Designing a minibinder for a PKD domain-containing protein

The target is a PKD domain-containing protein from Methanofollis tationis.

Target sequence: MYKKEAALSEIRRYAQDIPTAHFTANTTTGPAPLTVQFTDTGTIENAAAWRWDFGNGFLSKVRNPLFTYHGAGAYNVSLTVTDAENRTWKTVQENYITVT

Starting binder: DKKGSMSITQEGNDKNGKEITIKYVMNADGTVEVIIVDSNGKLIRKKFDFSKEEREMLIEIYEEQLKKAEKESDDEKEIVQLKILIKVLKQL

A model of the two together, with the target as the first chain:
Amino acid sequence: MYKKEAALSEIRRYAQDIPTAHFTANTTTGPAPLTVQFTDTGTIENAAAWRWDFGNGFLSKVRNPLFTYHGAGAYNVSLTVTDAENRTWKTVQENYITVT
Amino acid sequence: DKKGSMSITQEGNDKNGKEITIKYVMNADGTVEVIIVDSNGKLIRKKFDFSKEEREMLIEIYEEQLKKAEKESDDEKEIVQLKILIKVLKQL
């Protein structure tokens, strides 16, 4: 157990030196139509632009979008954040939304 | 109830502006794989086969660290990374 914890902590320390795009949702599973509030929870200093891909062909530039899925399926969701220096950070959560 | 694998992939830049990728794969068999492509393009891969008891213990440890960091630390990156690891462990 201590070896596994030490190895995972090494990964954590490596990752925490990196600004991170991240997001959460108020719900990730439900019957269609499923309305989801996505929230930017990342750590990008001087974030200037947001681009969401909801996994079904629709996109948004709203920082914390409210989006409704009408089709059943599992969807990958991504957030790309662009800072004031025009650098990008992207987080993809695979199969994040399941609509039944 | 479908038990497919899930993943979180983070693409970004290290402190020197060089590209880096970190991927967490939460497999249906209860294993977690962490894959890093570092700033030199080197692939680092670690696979963890946590028992239920080990996951519960690690979650408790990391939640205590998170509580302390939220109370005492200005380091938002530490807080987010703790939350990611806790979510990864709880996914299983």
């Amino acid at each position: 157990m201590y070896k596994k914890e030490a190895a995972l902590s090494e990964i954590r320390r490596y990752a925490q030196d990196i600004p991170t795009a991240h997001f959460t949702a108020n719900t990730t599973t439900g019957p269609a139509p499923l309305t989801v509030q996505f929230t930017d929870t990342g750590t990008i200093e001087n974030a200037a632009a947001w681009r969401w891909d909801f996994g079904n062909g629709f996109l948004s530039k709203v920082r914390n979008p409210l989006f409704t899925y009408h089709g059943a399926g599992a969807y990958n969701v991504s957030l790309t954040v662009t800072d004031a220096e025009n650098r990008t950070w992207k987080t993809v959560q695979e199969n994040y939304i399941t609509v039944t | 109830d479908k038990k497919g694998s899930m993943s979180i992939t983070q693409e970004g830049n290290d402190k020197n502006g060089k590209e880096i990728t970190i991927k967490y794969v939460m497999n249906a068999d209860g294993t977690v794989e962490v894959i890093i492509v570092d700033s030199n393009g080197k692939l680092i891969r670690k696979k963890f086969d946590f028992s239920k008891e080990e996951r519960e213990m690690l979650i408790e440890i990391y939640e205590e660290q998170l509580k302390k960091a939220e109370k005492e630390s200005d380091d938002e990156k530490e807080i987010v990374q703790l939350k990611i690891l806790i979510k990864v462990l709880k996914q299983l």

All structures and binding effects described here come from computation, not experiment.

1. What does E11Q do in the binder's first strand, where E11 forms a backbone hydrogen bond with target K90? The mutation is predicted to be neutral, and the starting design remains the parent. Q11 keeps the bond, which involves only main-chain atoms, so the negative charge appears dispensable.

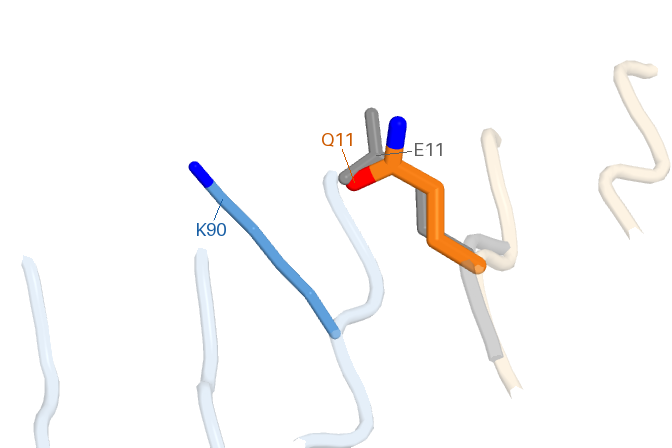
E11Q beside target K90, with the old side chain in gray, the new one in orange and target residues in blue. Here and below, any dashes link polar atoms that lie close in one sampled model; a bond that most other predictions lack is treated as absent in the text.

2. How does I8T fare in the same strand, where I8 rests against target Q93? Computed binding goes down sharply, and the parent stays. The variant cannot be placed reliably on the target, so its contacts are unknown. Threonine is smaller and more polar, and may lack the nonpolar surface needed to seat this strand.

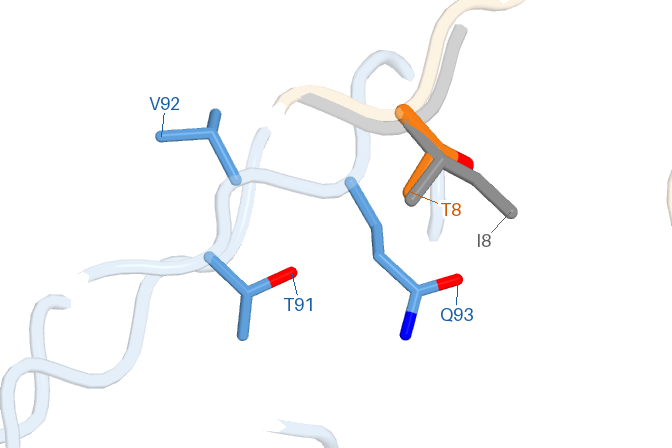
I8T with target T91, V92 and Q93.

3. In the binder's fourth strand, F48 lies against A7, L8 and I11 of the target helix. What follows from F48A? It is predicted to be strongly deleterious and is dropped. Again, no trustworthy bound structure emerges. Removing the ring probably leaves a hole in a hydrophobic part of the interface.

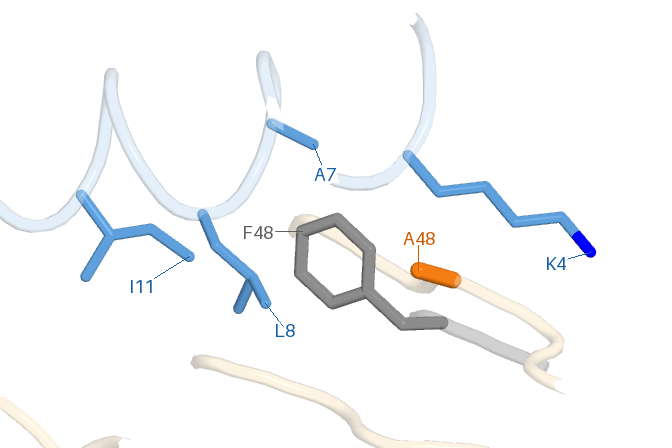
F48A with target K4, A7, L8 and I11.

4. Q81, in the binder's second helix, touches target A15 and Q16 and hydrogen-bonds to target T20. What is the effect of Q81L? The mutation is computed to be favorable, and this variant becomes the parent. L81 gives up the hydrogen bond, retains A15 and Q16, and also reaches target R12. Leucine likely suits the methyl group of alanine and the nonpolar stems of its neighbors well enough to outweigh the lost bond.

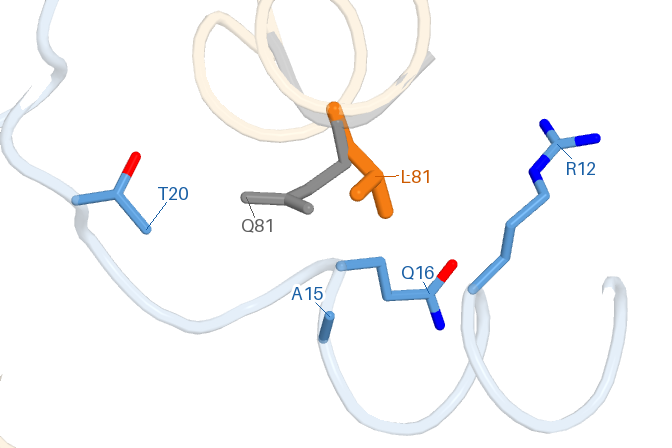
Q81L with target R12, A15, Q16 and T20.

5. What happens with M57F in the binder's first helix, where M57 meets target M1? Computed binding hardly moves, so the parent is kept. F57 touches the same residue. The target's chain end is probably flexible enough to accept either hydrophobic shape.

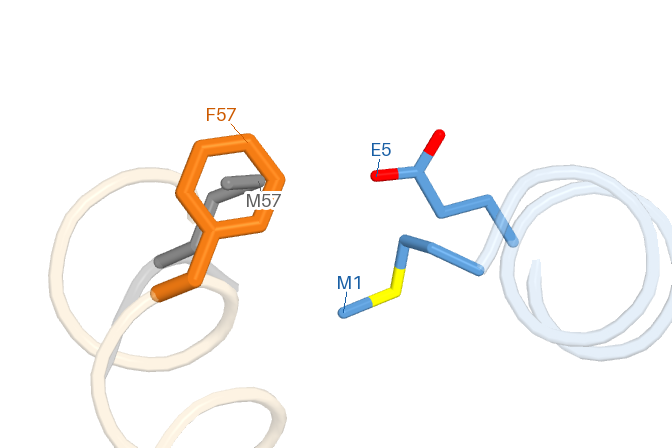
M57F with target M1 and E5.

6. Binder G12 sits in a loop and only grazes target T88 and W89. How does G12W compare? It is strongly disfavored by the calculation and is not retained. W12 contacts target I18 and W89, but its neighbors shift: binder Q10 loses contact with target T91, and binder N13 loses its hydrogen bond to target T88. The large ring may crowd the end of the strand, or the loop may need glycine's backbone freedom.

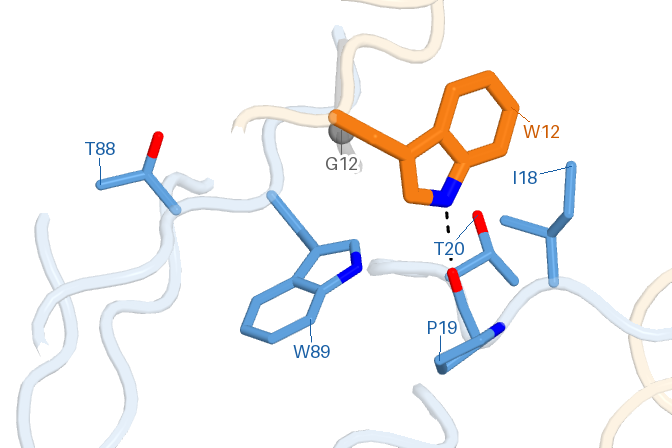
G12W with target I18, P19, T20, T88 and W89.

7. What does F50E do in the loop before the binder's first helix, where F50 touches target K4 and L8? Computed binding goes down, and the parent stands. E50 still touches K4, without forming a salt bridge, and loses L8. A nearby lysine seems not to compensate for taking hydrophobic cover away from the leucine.

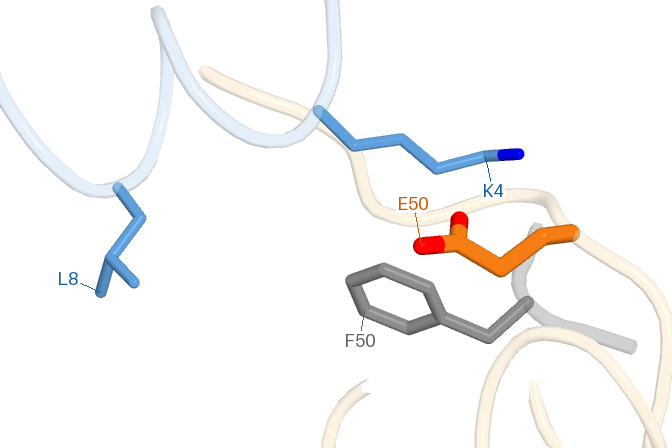
F50E with target K4 and L8.

8. How does E11D affect the binder position whose backbone pairs with target K90? The calculation finds little difference, leaving the parent in place. D11 preserves the backbone bond, suggesting that side-chain length matters little here. A salt bridge between binder K46 and target E10 also disappears, at no evident cost.

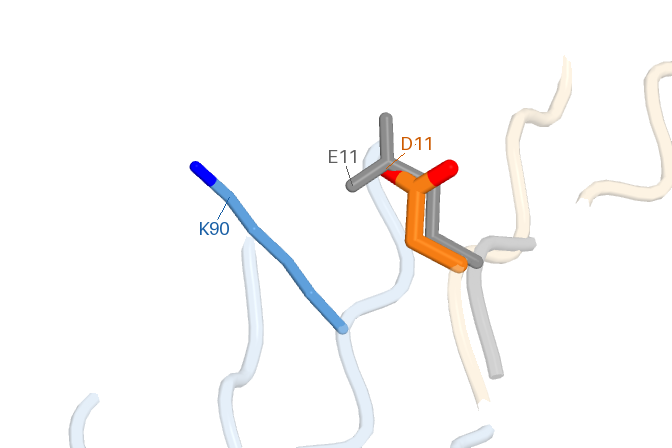
E11D with target K90.

9. I22, in the binder's second strand, makes only light contact with target A15 and I18. What comes of I22F? The variant is inferior by the score and is set aside. F22 makes fuller contact with both residues and adds target Y14, so the contacts do not explain the decline. The ring may strain the surrounding packing, or isoleucine may support the strand better.

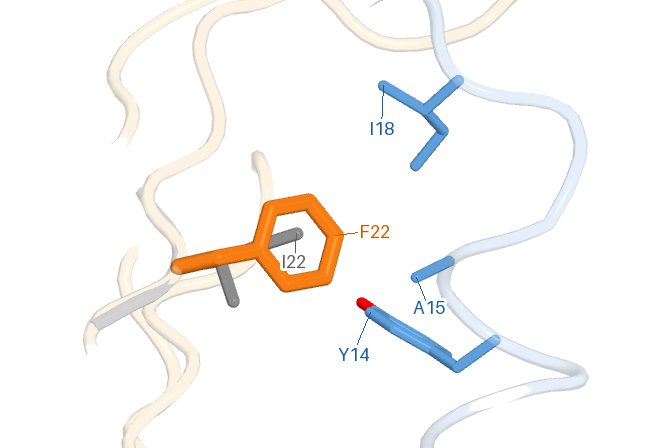
I22F with target Y14, A15 and I18.

10. What about E76S in the binder's second helix, where E76 brushes target T43? It is predicted to be neutral, and the parent is unchanged. S76 is just as peripheral, which probably explains why size and charge make little difference.

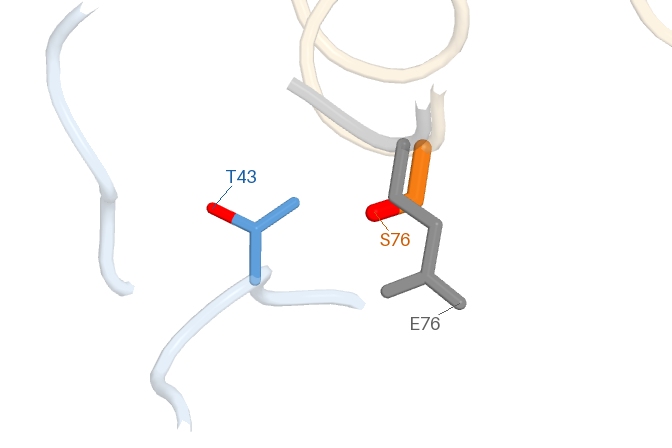
E76S with target T43.

11. With L81 now present, what does E11Q do at the backbone pairing with target K90? Computed binding stays about level, and E11 is kept. Q11 again holds the main-chain bond. Glutamate, glutamine and aspartate all serve similarly, as expected if the backbone does the work.

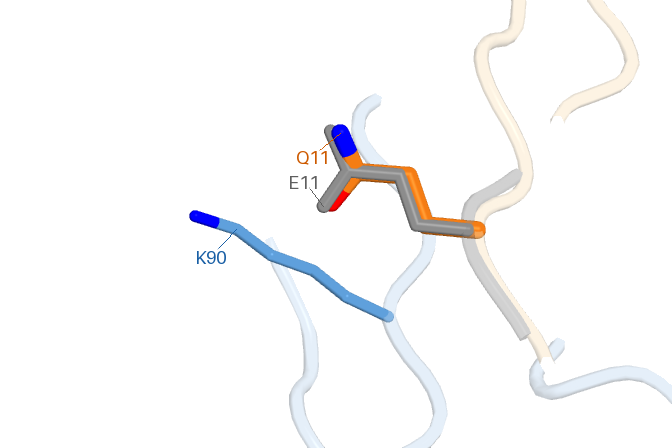
E11Q in the L81 background, with target K90.

12. V32, in the binder's third strand, has no consistent contact with the target. What does V32F bring? It is predicted to be beneficial, and the variant takes over as parent. F32 reaches target L8, probably extending the hydrophobic patch formed by binder F48 and F50. Elsewhere, binder T9 gains a backbone hydrogen bond to target T91 and binder S5 loses one to target N95, so the ring's own contact may not be the whole explanation.

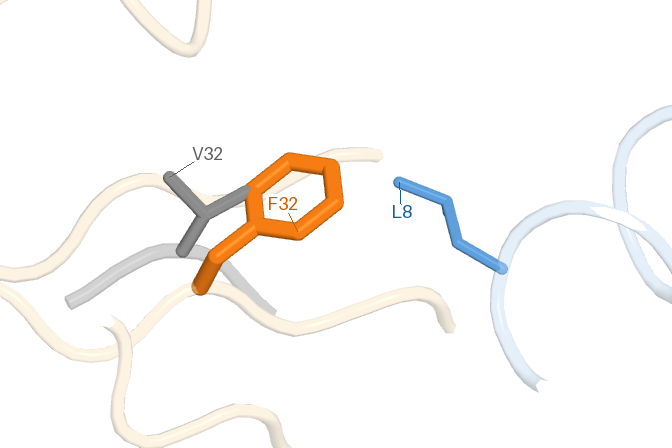
V32F with target L8.

13. Binder loop residue N13 touches target R87 and W89 and hydrogen-bonds to the backbone of target T88. How does N13F fare? Computed binding goes up, and F13 joins L81 and F32 in the new parent. The hydrogen bond is gone, while contact with R87 and W89 remains. An aromatic ring suits the flat faces of arginine and tryptophan, which likely more than repays the loss.

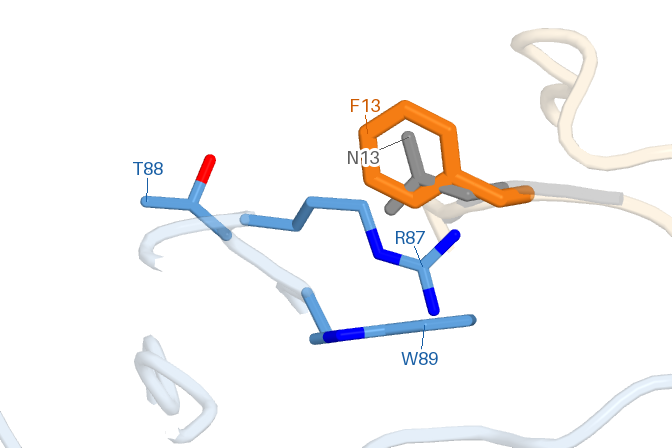
N13F with target R87, T88 and W89.

14. What is the effect of I84A in the binder's second helix, where I84 leans on target H22? It is computed to be highly unfavorable and is discarded. A84 scarcely reaches H22, and backbone-involving hydrogen bonds are lost from binder S7 to target E94 and from binder Q10 to target A21. Isoleucine's bulk may both cover the histidine and steady the binder's first strand.

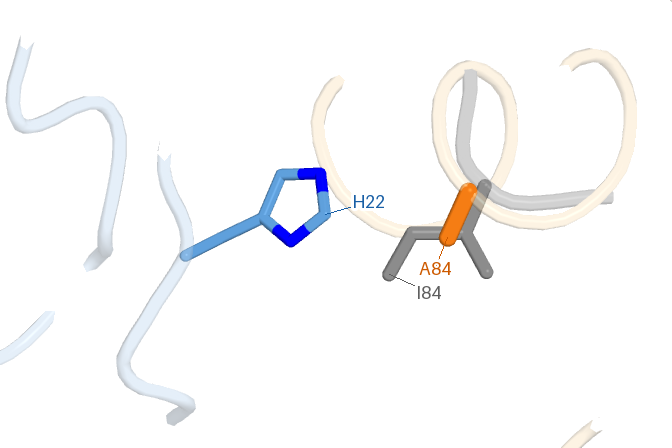
I84A with target H22.

15. S7, in the binder's first strand, hydrogen-bonds to target E94 through both backbone and side chain. What does S7N change? The predicted effect is negligible, so S7 stays. N7 keeps the backbone pairing and lies against E94, but the other hydrogen bonds to that residue are lost. As at position 11, the main chain seems to matter most.

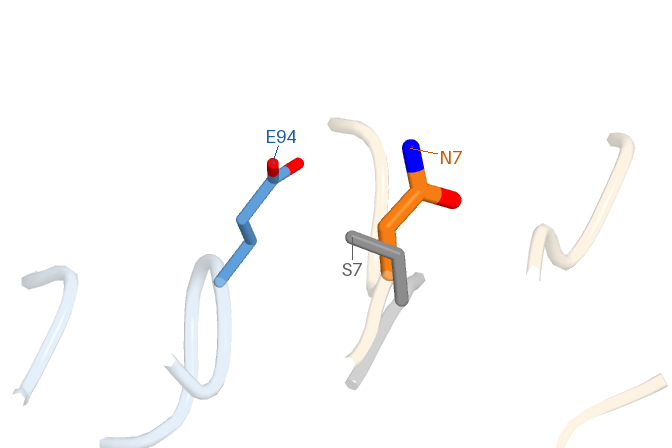
S7N with target E94.

16. How does K46L perform in the binder's fourth strand, where K46 lies along target I11? The calculation disfavors it, and the parent is retained. L46 still touches I11, while binder S7 loses a hydrogen bond to target E94; the contacts offer no clear cause. Lysine may fit this spot because its stem can cover I11 while its charged tip stays in water.

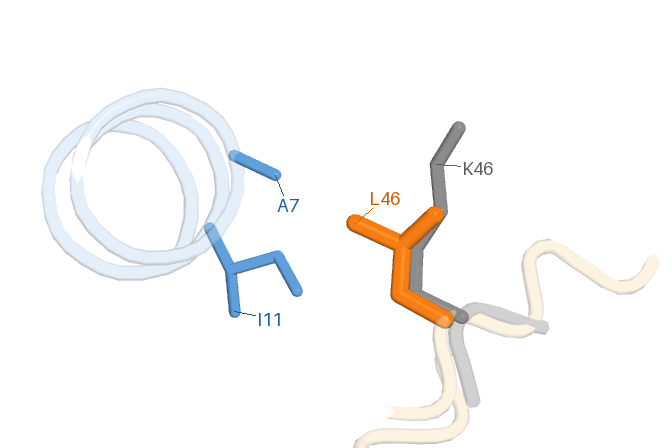
K46L with target A7 and I11.

The best design carries N13F, V32F and Q81L. It is far superior to the start by the score, and its interface is modelled with confidence.

Final binder: DKKGSMSITQEGFDKNGKEITIKYVMNADGTFEVIIVDSNGKLIRKKFDFSKEEREMLIEIYEEQLKKAEKESDDEKEIVLLKILIKVLKQL

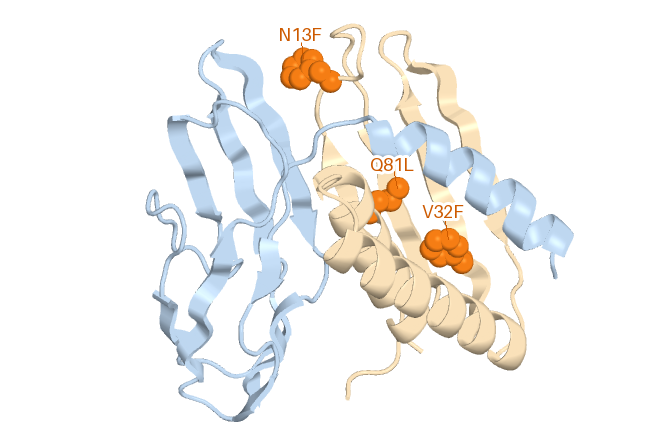
The whole final complex, with the target in pale blue, the binder in pale orange and the side chains that differ from the start as orange spheres.

The predictions favor a binder that pairs with the target's strand and covers its helix with hydrophobic side chains. Binder positions 7, 9 and 11 make backbone bonds to target E94, V92 and K90. The polar replacements tried at 7 and 11 are tolerated, whereas position 8 prefers isoleucine to threonine against target Q93. Along the target helix, the calculation favors phenylalanine at binder positions 32, 48 and 50, around L8, and leucine at 81, beside R12, A15 and Q16. It also favors an aromatic ring at binder position 13, against target R87 and W89, and the bulk of isoleucine at 84, against target H22. Binder positions 57 and 76 appear forgiving.

The predictions argue against shrinking binder I8, F48 or I84, or putting an acid at position 50. Extra bulk or hydrophobicity is not favored everywhere, either: glycine is preferred to tryptophan at binder position 12, isoleucine to phenylalanine at 22, and lysine to leucine at 46.